The target is RelE, the toxin of a bacterial toxin–antitoxin pair, also called an addiction module. The site of interest combines a helical surface with the strand and loop at the start of its chain.

Target sequence: MEFKILLGEPDVSNYWSALDKKYDAGTLAGKEKSLFKKILKASNLLATNPRSKSLSTHEIKVLSNKYGFKVFQSYLENKVPSAGRMFWAYGPDKEQITILAIEPHPDMKTKAYARVKLSKFAASKKKK

The starting design, a 90-residue minibinder: QISAEEAEKNKDNAEPVSLRLNSEGPEEFIKNEKDKAEVKYEDGDGAEIYLPKYGVSVSYKKDKDGDYDISVSYKDKDGKTITREFKLKN

Computed backbone of the complex, before any changes:
């Protein structure tokens, strides 16, 4: 794996932790379990090759301009009109990728990026 | 012998285990799981454990550059060992 995967704080970290806790307890089922597996697969692909065709990775310029660093989008699954999305950036350190937002069910009416709110990079909170 | 359902569960568990190995590193992962694991081998250069909870074996070895060579293994429905290998930068 070329990149270490970090989870943006607090929203992505909390969202993932809730799913992971249910998976570990054996209480994750149905669409929620399917989504968990898709996020895992996409995250492992990001760690190995963020340019994998399965991810359809591309920069989202409007988010990059808003936040002041390059923001990329990858899909959680292929060839589905309402596929979930991950928003991520390289960093904060060398050979790292931080997942800054997960949008499991994009609203078809508002597929634009105006409502996407990114989490913070994880390193700013570990010492507190 | 393991059932097809149990084999699929072990295969599924390899994904979150692999992501945790990536995020925590193998030394911290093994430290956190060791009390619930069957430790096959552990020294300053590497380790191998079996995690009965997940049906997955994890091993790592440090290479000459200090990076990790990692294996995640599970058995399929035919009883054959499936191994996923990857390298992590330290």

The binder meets RelE mainly through helix 1, where E15, P16 and L19 gather around the target's L40. A binder loop reaches the target's D24, and the binder's strand 5 lies against the target's N-terminus. Each variant makes one replacement in the best design so far. All structures and changes in binding described here are computed predictions, and none has been confirmed by measurement.

## L19R in helix 1

Can L19R be regarded as beneficial for engaging the target? No, it is predicted to be highly detrimental.

The binder's L19 nestles against RelE's I5, L40 and S43, a mostly nonpolar patch. With arginine there, the binder can no longer be placed reliably on the target. A likely reason is the cost of burying a long, charged side chain among greasy neighbors. Leucine stays.

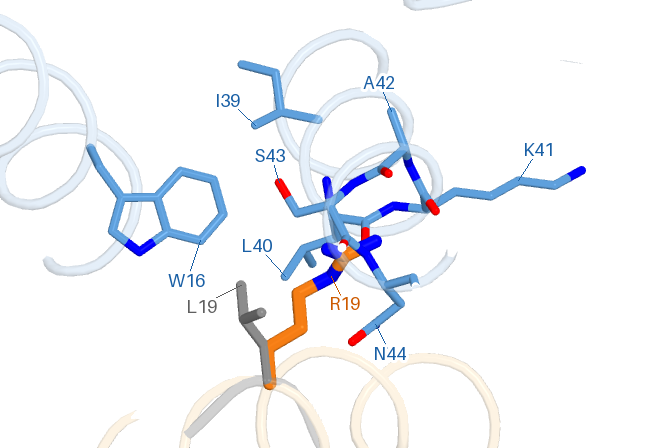
L19R overlaid on the earlier design's pose, with the old side chain in gray, the new one in orange and target residues, including W16, L40, S43 and N44, in blue. Dashes in these pictures mark polar contacts in a single prediction; some don't hold up in repeat predictions, and the text doesn't count them.

## E15S in helix 1

Does the E15S variant outperform the best design so far at binding? No, it is predicted to underperform by a wide margin.

The binder's E15 rests against the target's L40 and hydrogen bonds to its N44. Serine can form hydrogen bonds too, but is probably too short to do both jobs. The variant has no dependable binding mode and is dropped.

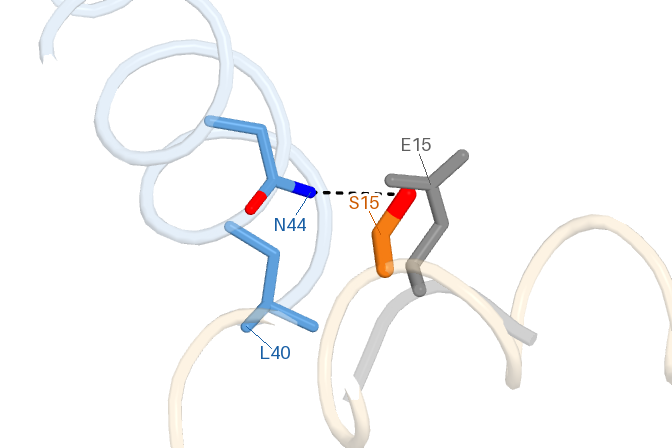
E15S beside the target's L40 and N44.

## K53R in a loop

Which binds more strongly, K53R or the best design so far? The existing design is predicted to be far stronger, and it is kept.

The binder's K53 forms a salt bridge with RelE's D24. Arginine preserves the positive charge, yet the structure of the complex becomes uncertain. Its broader, flatter tip may fit poorly, though the contacts do not explain so large a loss.

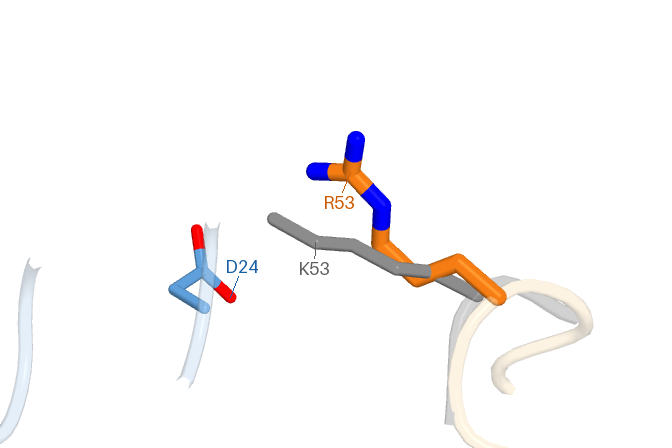
K53R overlaid on the earlier design's pose, with the target's D24.

## L19K in helix 1

Does L19K bind more tightly than the best design so far? No, it is expected to bind much less tightly.

Lysine is slimmer than arginine, but it too leaves the binder without a clear placement. Both results suggest that the patch formed by RelE's I5, L40 and S43 prefers leucine's branched hydrocarbon to a positive charge. L19 is retained.

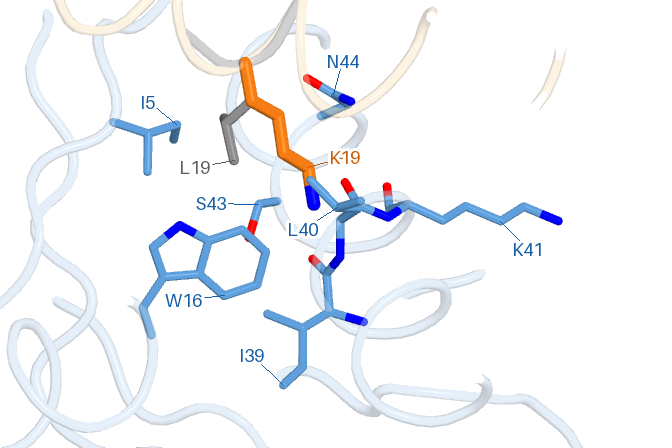
L19K overlaid on the earlier design's pose, among target residues including I5, W16, L40 and S43.

## K87I in strand 5

Would K87I be a step backward for this binder? Yes, predicted binding worsens sharply.

The binder's K87 holds the target's M1 through a hydrogen bond between their backbones. Isoleucine could in principle make the same bond, but no convincing complex emerges. Branching so close to the backbone, or the loss of charge, may alter how the strand sits. The starting design remains the best so far.

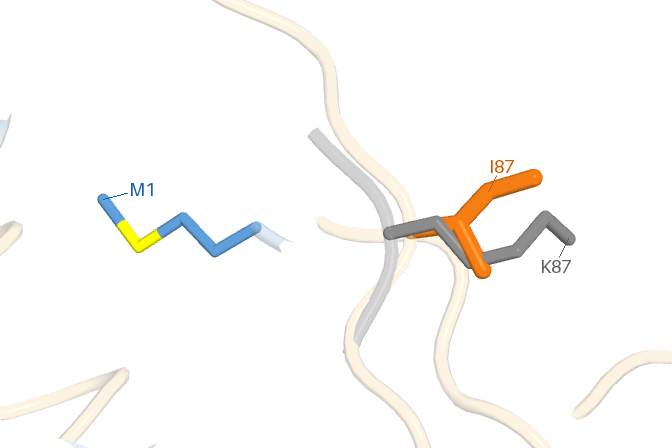
K87I overlaid on the earlier design's pose, next to the target's M1.

## E33H in helix 2

Can E33H be counted as beneficial for binding? Yes, the predicted benefit is large.

Neither glutamate nor histidine makes lasting contact with RelE from this position, so the changes appear elsewhere. The binder's R20 gains salt bridges to the target's D20 and D24, and the binder's N22 gains a hydrogen bond to the target's E2. Meanwhile, RelE's M1 loses its contacts with binder residues N22, F86 and K87.

The effect seems indirect. One possibility is that removing a negative charge from the binder frees its R20 to pair with the target. E33H is carried forward.

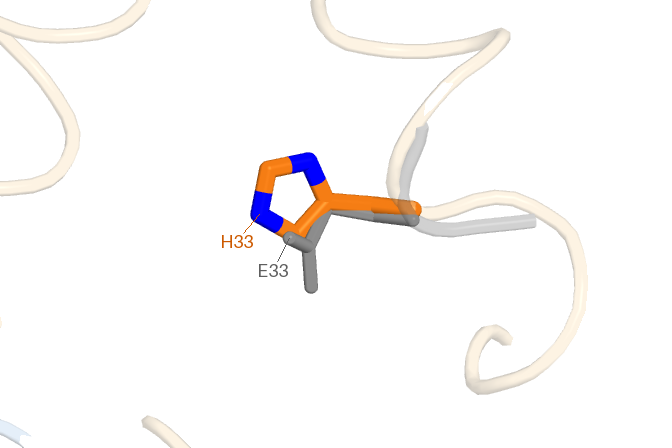
E33H, with no target residue near enough to be drawn.

## F86Y in strand 5

Does F86Y outperform the best design so far, which now carries E33H? No, it falls far behind in computed binding.

The binder's F86 lies against RelE's E2. Tyrosine does the same, but E2 loses its hydrogen bond to the binder's N22. The added hydroxyl may disturb this polar neighborhood even though the packing survives. Phenylalanine is kept.

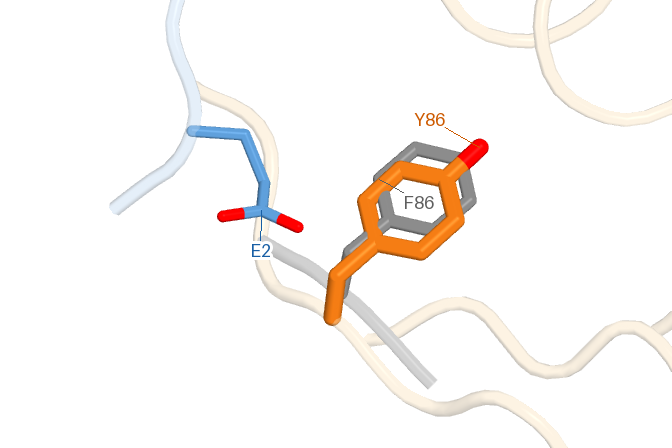
F86Y beside the target's E2.

## N22Q in helix 1

Between N22Q and the best design so far, which binds more strongly? The prediction heavily favors the existing design.

The binder's N22 hydrogen bonds to RelE's E2 and to the backbone of its F3 and I5, while leaning on its K4. Glutamine carries the same amide one carbon farther out, which may put it out of register with those partners. The variant finds no reliable fit and is set aside.

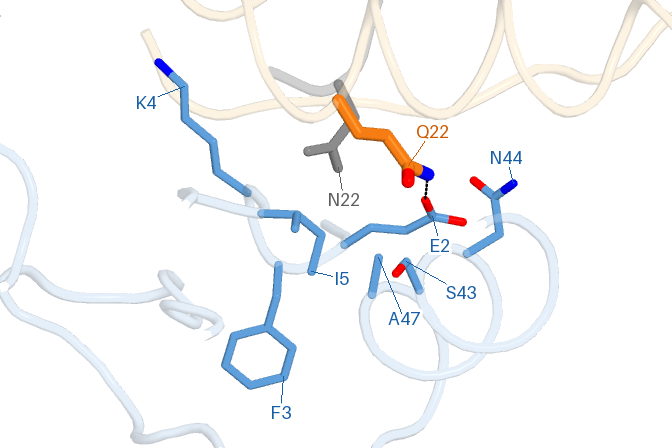
N22Q among target residues including E2, F3, K4 and I5.

## R20V in helix 1

Does R20V hold the target more tightly than the best design so far? No, its modelled binding is much weaker.

The binder's R20 pairs with two acidic residues on a RelE helix, D20 and D24. Short, uncharged valine can form neither salt bridge, and it is also less suited to a helix. The binder's position becomes uncertain, which is consistent with those bridges mattering. Arginine stays.

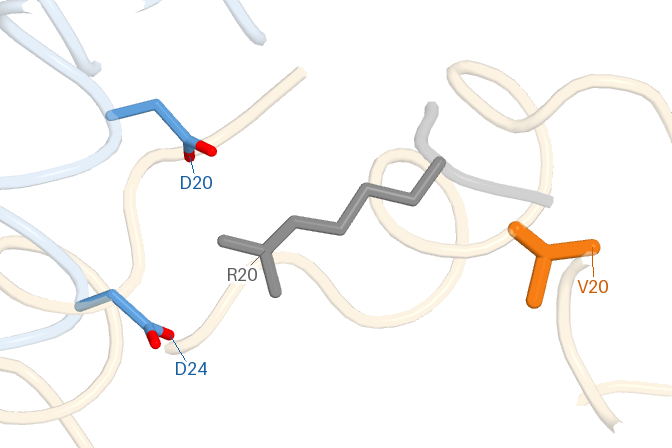
R20V overlaid on the earlier design's pose, with the target's D20 and D24.

## L88N in strand 5

Would L88N set the binder back? Yes, binding is predicted to worsen.

In the best design so far, L88 sits against the target's K4, whose long carbon stem offers a nonpolar surface. The polar asparagine only grazes it. The binder's N22 also loses RelE's E2 and K4, while the target's M1 trades the binder's D67 for N22 and F86. Looser packing at position 88 plausibly lets this corner shift, and the replacement is not kept.

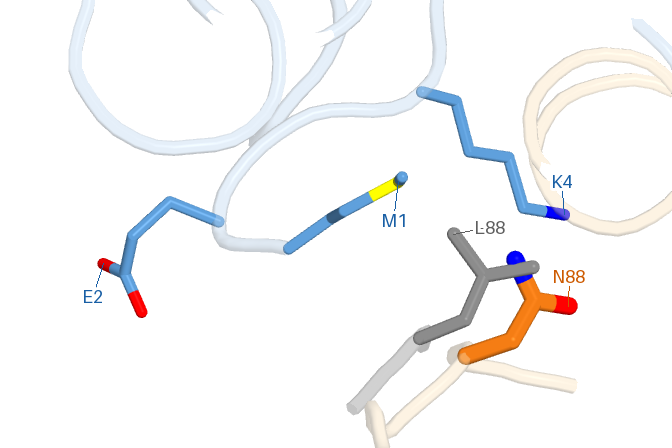
L88N near the target's M1, E2 and K4.

## L88F in strand 5

Is L88F beneficial for engaging RelE? No, it is predicted to be detrimental.

Phenylalanine is nonpolar like leucine, yet it keeps no stable contact with the target's K4 or any other part of RelE. Contacts around the target's N-terminus rearrange as they do with L88N, and a new salt bridge from the binder's K89 to the target's E95 does not make up the difference. Leucine's shape appears to matter along with its greasiness, and it stays.

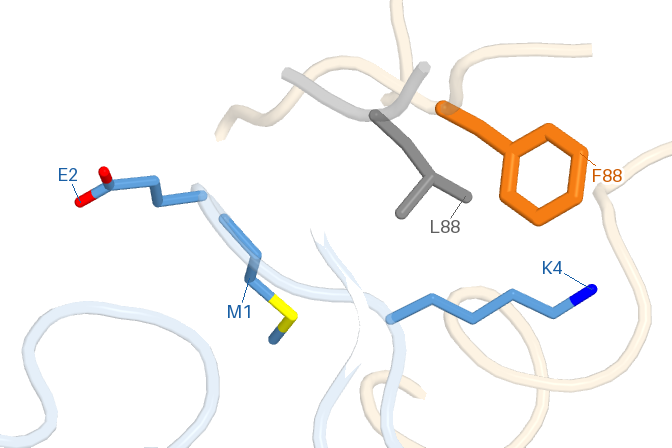
L88F shown with the target's M1, E2 and K4.

## N90D at the C-terminus

Does N90D outperform the best design so far? No, its expected binding is far poorer.

The binder's terminal N90 just brushes RelE's K127. A negative charge might seem a good match for the target's lysine-rich tail, but aspartate makes no persistent contact. Elsewhere, the binder's N22 lets go of the target's E2 and K4, and the target's M1 leaves the binder's D67 for N22, F86 and K87. The local contacts do not explain that shift, and N90 is retained.

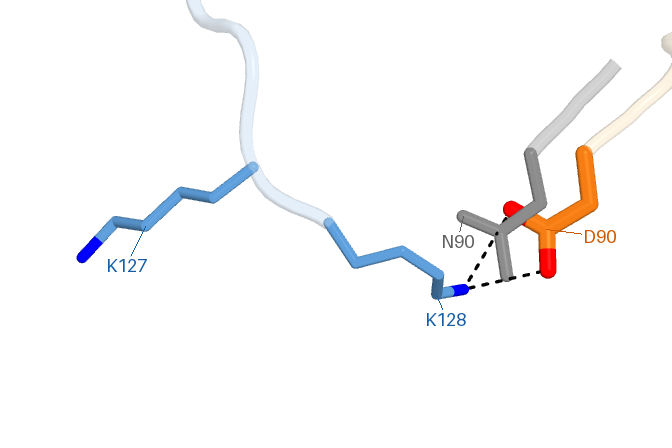
N90D near the target's K127 and K128.

## F86E in strand 5

Which is the stronger binder, F86E or the best design so far? The existing design keeps its place by a large predicted margin.

The replacement puts a negative charge where the binder's aromatic ring meets RelE's E2, which is itself negative. No well-defined complex results. Charge repulsion and the loss of a broad packing surface are both plausible causes. Together with F86Y, this suggests a preference for a fully nonpolar ring.

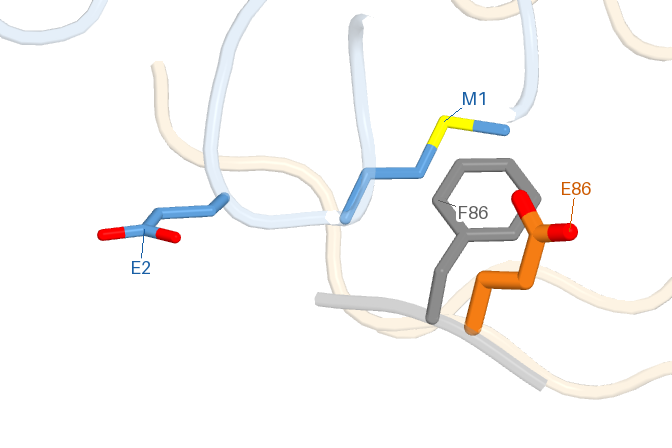
F86E next to the target's M1 and E2.

## N22L in helix 1

Does N22L bind more tightly than the best design so far? No, it is predicted to bind about as tightly.

Leucine cannot reproduce asparagine's side-chain hydrogen bonds at the start of RelE's chain. Instead, it packs against the target's A47, and its backbone bonds to that of the target's I5. RelE's E2 gains a hydrogen bond with the backbone of the binder's K87 and loses a salt bridge to the binder's R84.

These trades seem to cancel. Leucine branches at the same point as asparagine, so shape may explain why it is tolerated when the longer glutamine is not. With no clear gain, N22 stays.

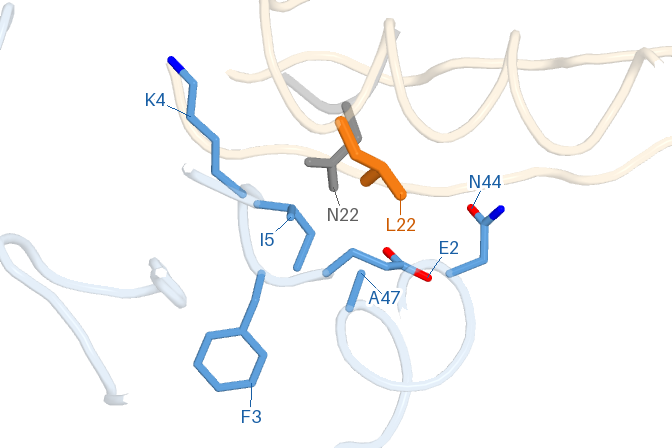
N22L among target residues including E2, F3, I5 and A47.

## S23M in helix 1

Would S23M be a step backward? No, it is a step forward in predicted binding.

The binder's small S23 hardly reaches RelE's K4 and I5. Methionine extends to pack against the target's I5, L7 and W16, where a strand meets a helix. Its flexible, nonpolar side chain probably fills space that serine leaves open. S23M joins E33H in the best design so far.

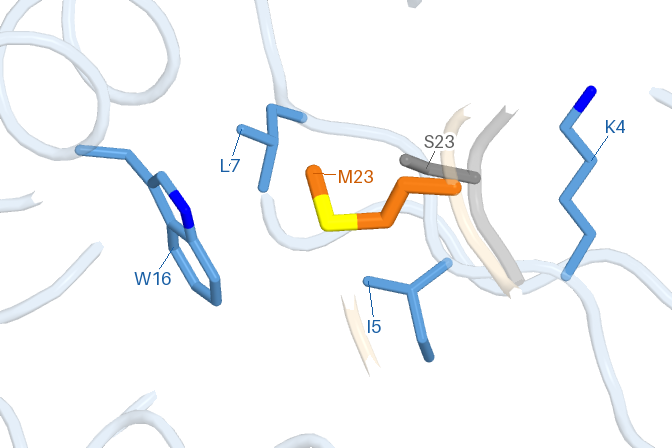
S23M with the target's K4, I5, L7 and W16.

## P16L in helix 1

Can P16L be regarded as beneficial for binding? Yes, it is predicted to improve on the E33H+S23M design.

The binder's P16 touches RelE's Y23 and L40. Leucine keeps both and also reaches the target's W16 and F36, although the binder's L19 stops packing against the target's N44. Fuller coverage of this aromatic patch is the likely benefit, and removing a proline may also steady the helix. P16L is kept.

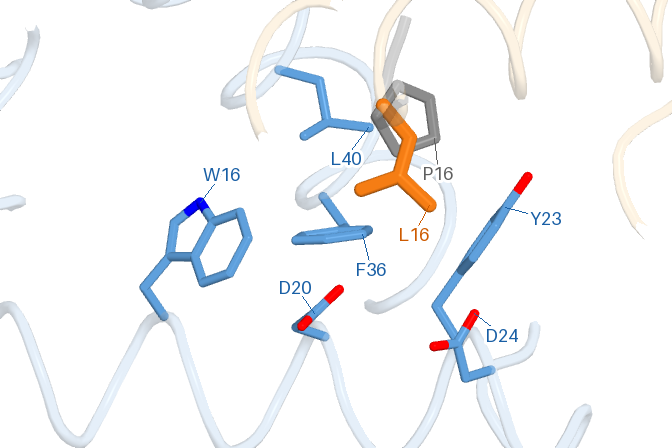
P16L among target residues including W16, Y23, F36 and L40.

## What RelE wants from a binder

The best design overall is P16L+S23M+E33H. It is predicted to bind far better than the starting design, and its interface is modelled with confidence.

Final sequence: QISAEEAEKNKDNAELVSLRLNMEGPEEFIKNHKDKAEVKYEDGDGAEIYLPKYGVSVSYKKDKDGDYDISVSYKDKDGKTITREFKLKN

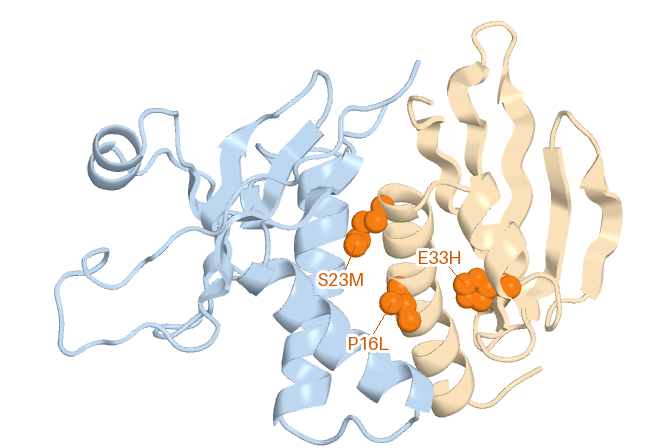
The whole final complex, with RelE in pale blue, the binder in pale orange and the side chains of P16L+S23M+E33H as orange spheres.

The predictions favor a helix with a nonpolar face. Leucines at binder positions 16 and 19 and methionine at 23 together cover RelE's I5, L7, W16, Y23, F36 and L40. Around that core, they favor polar side chains with enough reach: glutamate at 15 for the target's N44, arginine at 20 for its D20 and D24, and lysine at 53 beside its D24. Away from the interface, histidine is preferred to glutamate at binder position 33, apparently for indirect reasons.

Near RelE's N-terminus, shape seems to count as much as chemistry. The favored binder residues are asparagine or leucine at 22, phenylalanine at 86, lysine at 87 and leucine at 88.

The predictions argue against a positive charge at binder position 19, short side chains at 15 and 20, isoleucine at 87, and acidic residues at 86 and 90. They also call for care with conservative-looking replacements, since K53R, N22Q and F86Y each bring a large loss in computed binding. The direct predicted gains come from extending nonpolar side chains toward hydrophobic parts of RelE that smaller residues leave uncovered.